# Tuning a nanobody against a sigma-70 region 2 protein

The target is the RNA polymerase sigma-70 region 2 domain-containing protein from a Verrucomicrobiota bacterium.

Target sequence: MDNHEQFTRRWTEAQPIVAGYINAVVADFQEAEDLLQNVAVILLRKFPEYDAQRPFVAWAIGIAKREVLMARRHHARNFLCYPTIAMDNKNVIDNRGHR

Starting nanobody sequence: QVQLQESGGGLVQAGGSLRLSCTVSGRTSDVRTMGWFRQAAGKGREFVAAMSWILDSTYHTDSVKGRFTISKDSAKNTMYLQMNSLKPEDTAVYYCAHRFYVRISTNPEYYSNWGQGTQVTVSS

The predicted pose of the binder on its target:
Amino acid sequence: MDNHEQFTRRWTEAQPIVAGYINAVVADFQEAEDLLQNVAVILLRKFPEYDAQRPFVAWAIGIAKREVLMARRHHARNFLCYPTIAMDNKNVIDNRGHR
Amino acid sequence: QVQLQESGGGLVQAGGSLRLSCTVSGRTSDVRTMGWFRQAAGKGREFVAAMSWILDSTYHTDSVKGRFTISKDSAKNTMYLQMNSLKPEDTAVYYCAHRFYVRISTNPEYYSNWGQGTQVTVSS
């Protein structure tokens, strides 16, 4: 079984959990789907470095958390394109720069 | 922050070639997708080509497919647009752009960082 097939099996198991996390903290559906794809690609590229003693889902969630944080910092840096997101009772992103 | 600078534009005869460059600086580890757009006089920005920086996958709009080739040199943090068989309708200001997602988009509104542009003029 090649490295790509091994990754695909682990990602298939983890992906619903990662998507659930991203959807819980990112209100915009298109951005959540884009972030999920970011996570999948990063995990695939880093899979040769994966420590099999670490639960794959835990590793994937860690990468997803970092990607969500980086996306928020990217939005803040490009303020003219996006409003500030309130996290206490809203997860709505205005995609003016993305339309 | 990712910062972008285009170069390589100029005046060329129809049927000729040019290679545009886009040098990427700043937080280069944040680069996910890079694209080329163009804007002809009196028109909006039109998608030309893009590539995933991580996957090396590429996409070209139909009107340039087979004539233009997007590529990169990761060691130089530079994206290229090789433009062959140029036509007068290719005349425009060419912009490079960046987006924080690996998924390619043809919509300029989904790109967050832009270069200042380089003029390409193709004479008939």

All structures and binding outcomes here are computer predictions, not measurements.

## The CDR3 flank and the hydrophobic contacts

Trial 1 makes E109W in CDR3, where the binder's Glu109 has no stable contact with the target. Carrying E109W, the binder is predicted to bind about as well as its parent, the best design so far. The pose shifts as Trp109 lies against target Tyr82 and Ile85, with a backbone hydrogen bond to Tyr82. Added contacts need not bring a gain, and the mutation is dropped.

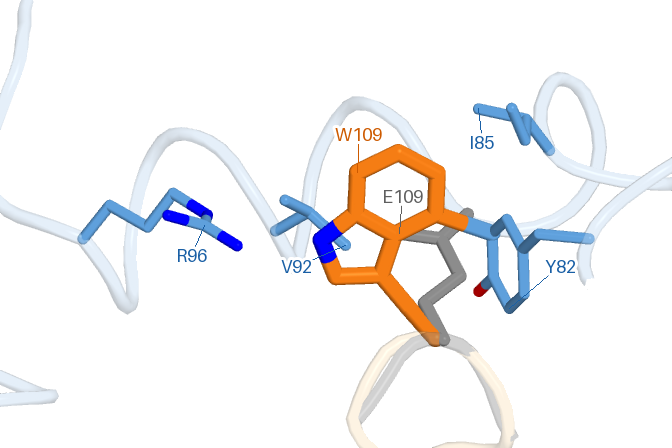
E109W near target Tyr82 and Ile85, with the old side chain in gray overlaid on the new pose, the new one in orange and target residues in blue. In every panel, a dashed line is a polar contact in that particular model; some don't hold up in repeat predictions, and the text doesn't count them.

Trial 2 pairs I54V with F100I. In CDR2, Ile54 touches target Val41 and Arg45; in CDR3, Phe100 rests on target Met70, Ala71 and His74. In silico, affinity improves over the parent, and both mutations are kept. Val54 and Ile100 retain those contacts, along with their respective backbone hydrogen bonds to target Arg45 and Asn38. Smaller hydrophobic side chains may fit more comfortably, though neither mutation can be credited alone.

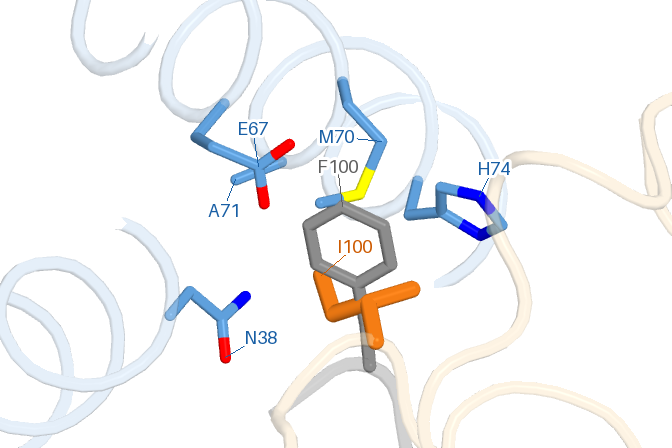
F100I beside target Asn38, Met70, Ala71 and His74.

## The salt bridges and the start of CDR3

Trial 3 combines R32T and R99K. The binder's Arg32 and Arg99 form salt bridges with target Glu67 and Asp34, respectively. The pair is predicted to preserve affinity, so the parent stays. Lys99 keeps its bridge, while Thr32 loses contact. New contacts in the shifted pose, including a hydrogen bond from binder Ser112 to target His74, may compensate.

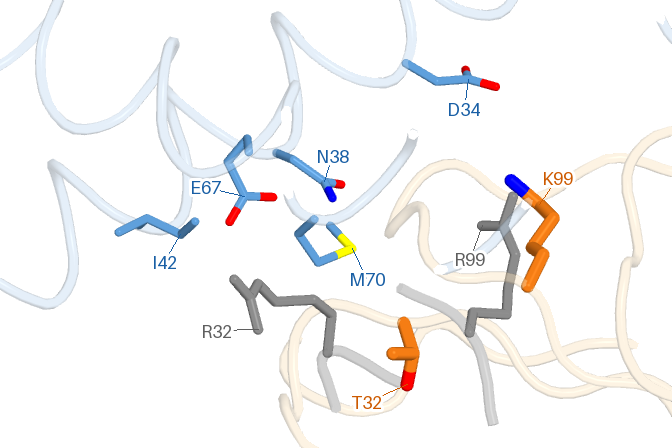
R32T and R99K with target Asp34 and Glu67.

Trial 4 makes I100L and Y101K. Ile100 covers the target's Met70 patch, while Tyr101 lies against target Glu31, Asp34 and Leu35 and hydrogen-bonds to Glu31. The modelled effect on binding is strongly detrimental. No reliable pose emerges, so contacts cannot explain the loss or divide the blame.

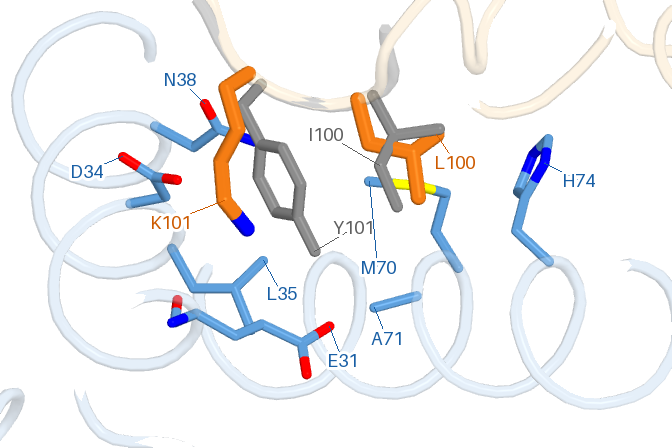
I100L and Y101K overlaid on the parent's pose, near target Glu31, Asp34 and Met70.

Trial 5 tests H98D, where the binder's His98 only grazes target His74. Carrying H98D, the binder is expected to be no different in strength from the parent, which stays. Asp98 finds no lasting partner, suggesting that the histidine's contact contributes little.

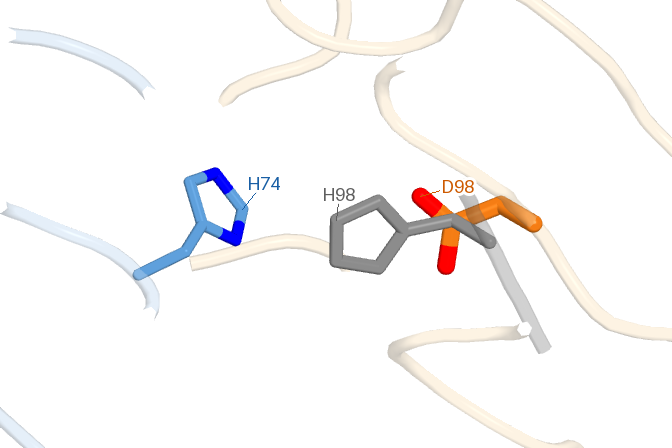
H98D beside target His74.

## Around the target's Met70 and His74

Trial 6 joins L55I to I100L. Leu55 touches target Val41, and Ile100 touches target Met70, Ala71 and His74. Computed affinity is on par with the parent, which is retained. Ile55 only brushes Val41, and Leu100 loses Ala71 but keeps its other contacts. Leucine thus seems tolerable, pointing to Y101K as the likelier problem in trial 4.

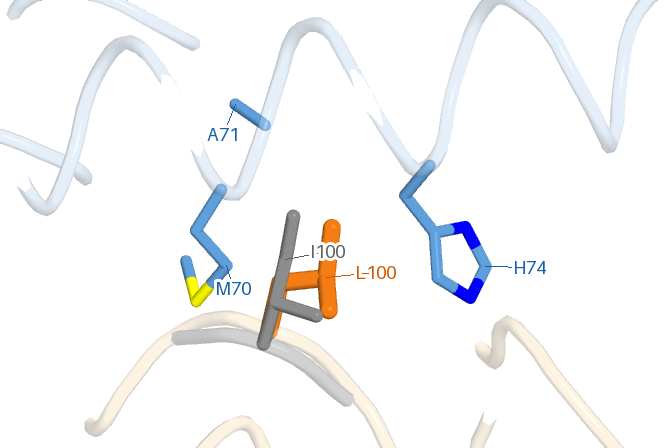
I100L against target Met70, Ala71 and His74.

Trial 7 makes I100T on that same patch, plus N113H at a binder position with no regular contact. Together they are predicted to preserve affinity, and neither is kept. In a shifted pose, Thr100 holds target Met70, His74 and the backbone bond to Asn38, while His113 reaches His74. That addition may offset threonine's smaller hydrophobic surface.

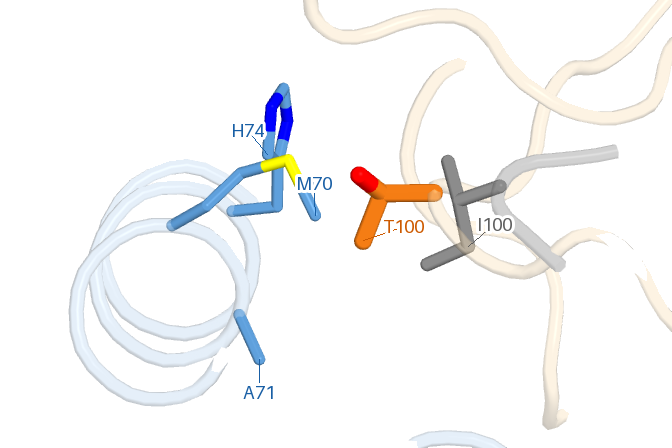
I100T against target Met70, Ala71 and His74.

## The edge and centre of CDR3

Trial 8 tests E109Y, with the binder's Glu109 still lacking a stable partner. The predicted effect on binding is favorable, and this variant becomes the parent. Tyr109 makes no lasting contact either, although neighbouring Tyr110 now meets target Gln30. An indirect effect on the loop is possible, but the contacts do not explain why tyrosine helps where tryptophan does not.

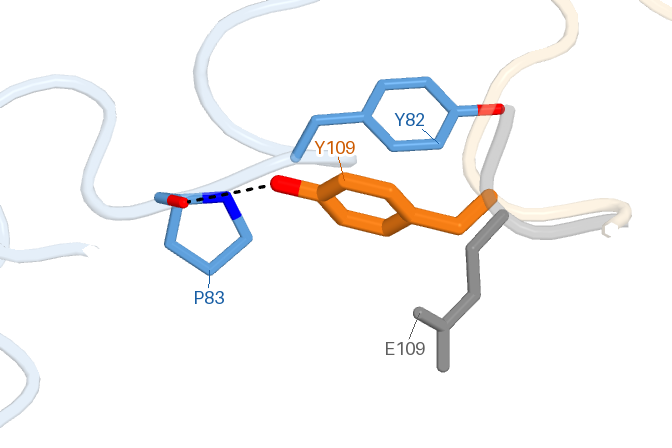
E109Y with target Tyr82 and Pro83.

Trial 9 combines R32Y and I100N, replacing the arginine that bridges to target Glu67 and the isoleucine on the Met70 patch. Carrying both, the binder is predicted to be far weaker than the parent. The pose shifts, Tyr32 meets target Asn38, and Asn100 hydrogen-bonds to target His74 but leaves Met70 and Ala71. Binder Asp30 also loses its bridge to target Arg73. The new contacts probably cannot replace the lost charge pairs and hydrophobic cover.

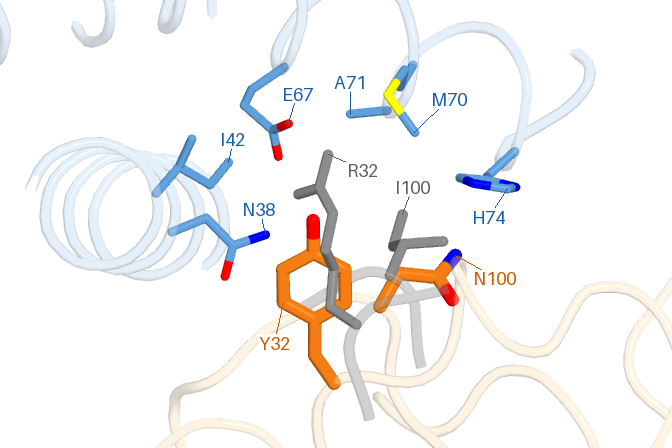
R32Y and I100N among target Asn38, Glu67, Met70 and His74.

Trial 10 makes I100K on the Met70 patch and Y101F at the tyrosine bonded to target Glu31. In silico, affinity declines sharply relative to the parent. Lys100 still touches target Met70 and His74 but brings positive charge close to Arg73, and Phe101 lacks the hydroxyl needed for the Glu31 bond. Repulsion and the missing bond may both contribute.

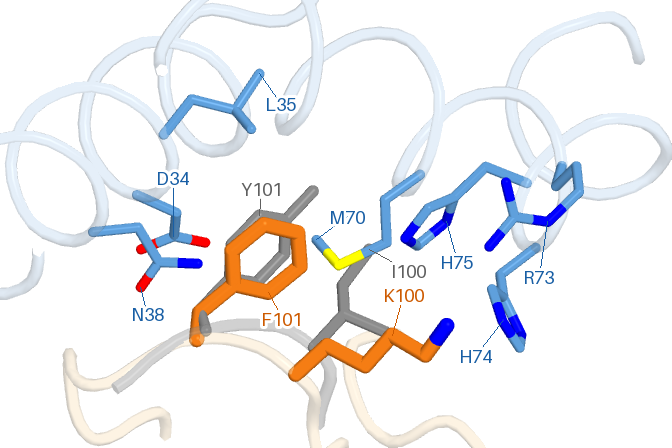
I100K and Y101F among target Asp34, Leu35, Arg73 and His74.

## Along the target helix from Glu31 to Arg45

Trial 11 pairs M34V with R99K. The binder's Met34, in CDR1, has no stable target contact, while its Arg99 bridges to target Asp34. The pair is predicted to enhance affinity, and both mutations enter the parent. Neither new residue holds a contact, but the pose shifts, bringing binder Arg32 onto target Asn38 and binder Val54 onto target Val41 and Ile42. The gain may come from this reseating; neither mutation is tested alone.

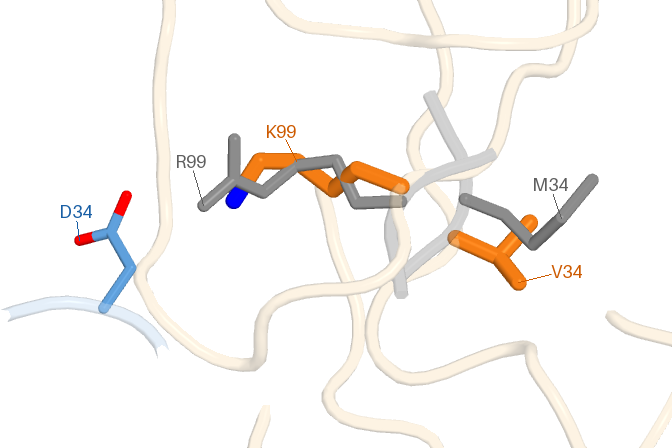
The binder's M34V and R99K with target Asp34.

Trial 12 makes L55Q and Y101S. Leu55 now lies against target Val41, Leu44 and Arg45, and Tyr101 against target Glu31, Asp34, Leu35 and Tyr82. The computed effect on binding is severely detrimental. There is no dependable pose to inspect, but swapping two broad packing surfaces for polar groups is a plausible cause.

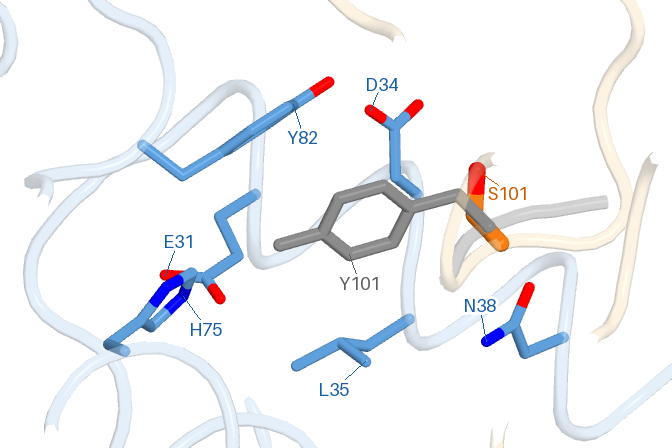
Y101S overlaid on the parent's pose, near target Glu31, Asp34, Leu35 and Tyr82.

Trial 13 introduces R103F and S112K. The binder's Arg103 bridges to target Asp34, and its Ser112 hydrogen-bonds to target His74. With these mutations, the binder is expected to be much weaker than the parent. Phe103 touches Asp34 but cannot pair with its charge, and Lys112 has no steady partner. Losing both polar links probably accounts for the drop.

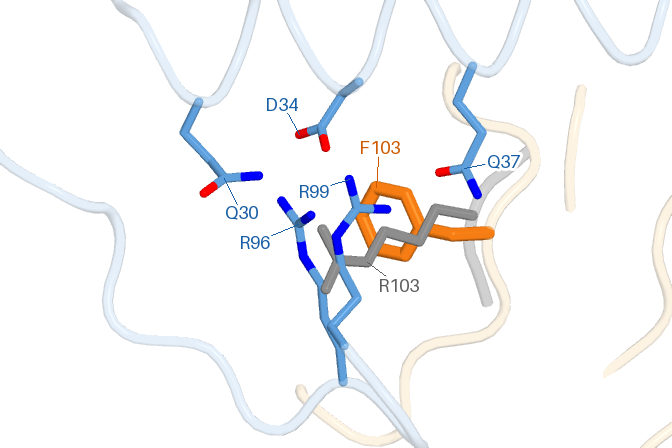
R103F near target Gln30, Asp34 and Gln37.

Trial 14 tests V102A, where the binder's Val102 nestles against target Gln37, Asn38 and Val41. Modelled affinity falls far below the parent's. Ala102 keeps the backbone hydrogen bond to Asn38 but loses the side-chain packing, and binder Val54 loses contacts too. This single mutation suggests that valine's two extra carbons fill an important space on the helix.

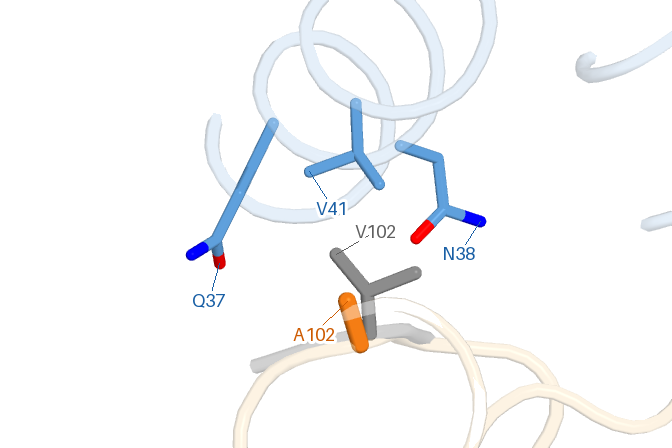
V102A against target Gln37, Asn38 and Val41.

## The CDR1 arginines and the CDR3 polar contacts

Trial 15 combines R27N and S112R. Binder Arg27 sits near the like charges of target Arg73 and Arg77, while Ser112 bonds to target His74. The pair is predicted to reduce affinity greatly. In a shifted pose, Asn27 makes no stable contact and Arg112 only skims target His74, His75 and Asn78. Any relief from repulsion seems outweighed, perhaps by trading serine's hydrogen bond for a long cation, as in trial 13.

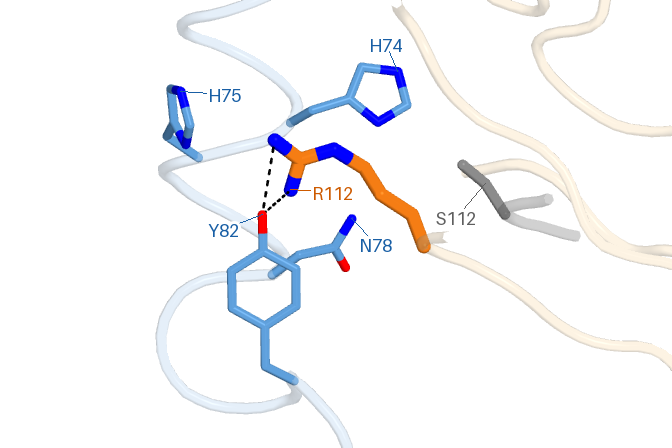
S112R near target His74, His75 and Asn78.

Trial 16 makes R32Y and Y101F. Arg32 touches target Asn38 and bridges to Glu67, and Tyr101 hydrogen-bonds to target Glu31. The predicted effect on binding is detrimental. As the pose shifts, Tyr32 meets target Asn38 and Ile42 and hydrogen-bonds to Glu67, while Phe101 keeps most of the ring's packing but loses the Glu31 bond and target Tyr82. These look like only partial substitutes.

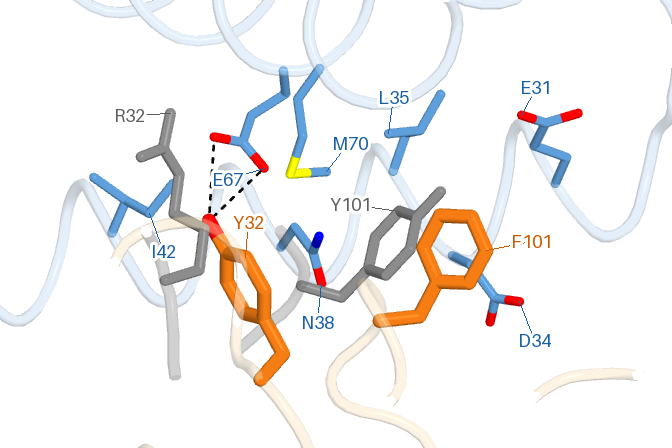
R32Y and Y101F among target Glu31, Asp34, Ile42 and Glu67.

Trial 17 applies R32A and R103P to the arginines that bridge to target Glu67 and Asp34. Carrying both, the binder is predicted to be far weaker than the parent. The pose moves, Ala32 loses contact, and Pro103 rests on target Asp34 and Gln37. Binder Lys99 picks up a bridge to Asp34, apparently too little to compensate, and proline may also strain the loop.

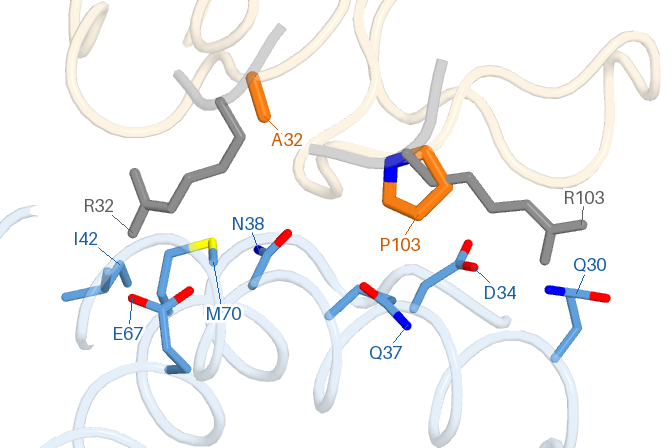
R32A and R103P with target Asp34, Gln37 and Glu67.

## The site at target Glu31 and Leu35

Trial 18 pairs V54P with Y101H. Val54 touches target Val41, Ile42 and Arg45, and Tyr101 spans target Glu31, Asp34, Leu35 and Tyr82. In silico, affinity declines relative to the parent. In the shifted pose, Pro54 has only a backbone hydrogen bond to Arg45, and His101 keeps the Glu31 bond but loses Leu35 and Tyr82. Reduced packing at either position could be responsible.

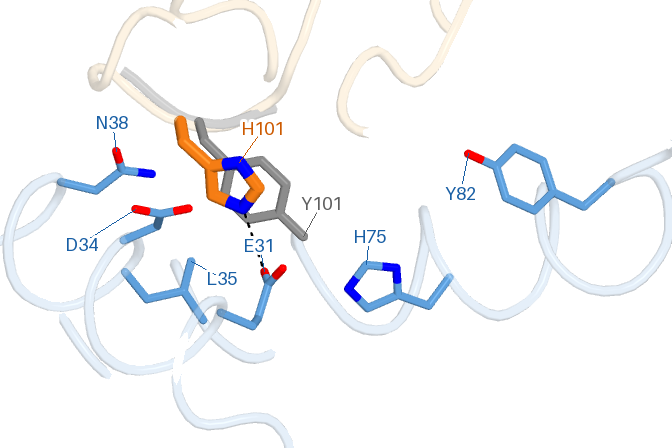
Y101H among target Glu31, Asp34, Leu35 and Tyr82.

Trial 19 makes Y101K alone, replacing the ring that spans those same target residues. Compared with the parent, it is predicted to reduce affinity steeply. Lys101 gains a salt bridge with target Asp34 but gives up Glu31, Leu35 and Tyr82. Even beside two acidic residues, a positive charge appears to be no substitute for tyrosine's ring and hydroxyl.

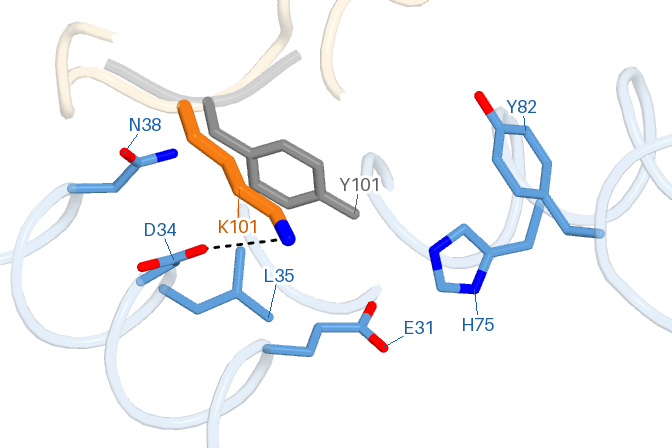
Y101K among target Glu31, Asp34, Leu35 and Tyr82.

## The whole interface

The best design comes from trial 11 and carries M34V, I54V, R99K, F100I and E109Y. It is predicted to bind far better than the starting nanobody, with a confidently modelled interface.

Final sequence: QVQLQESGGGLVQAGGSLRLSCTVSGRTSDVRTVGWFRQAAGKGREFVAAMSWVLDSTYHTDSVKGRFTISKDSAKNTMYLQMNSLKPEDTAVYYCAHKIYVRISTNPYYYSNWGQGTQVTVSS

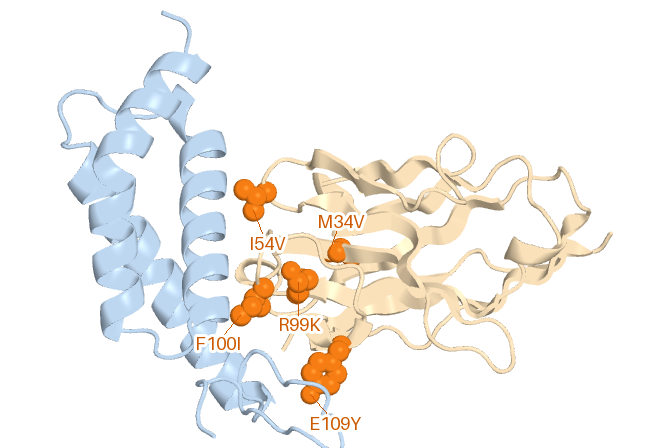
The final complex, with the target pale blue, the binder pale orange and side chains that differ from the start as orange spheres.

The predictions favor a binder anchored by CDR3, with tyrosine at 101 to bond to target Glu31 and cover Leu35, and valine at 102 against target Gln37, Asn38 and Val41. Single mutations support both. Position 100 suits a compact side chain such as isoleucine that covers target Met70 and His74.

Paired mutations give less direct support for arginines at 32 and 103 facing target Glu67 and Asp34, aliphatic residues at 54 and 55 around target Val41, and serine at 112 beside target His74. Tyrosine is favored at 109 despite making no stable contact.

The changes to avoid, on these predictions, are shrinking Val102, replacing Tyr101 and, more tentatively, removing Arg103 or placing lysine or asparagine at 100 or a long cation at 112.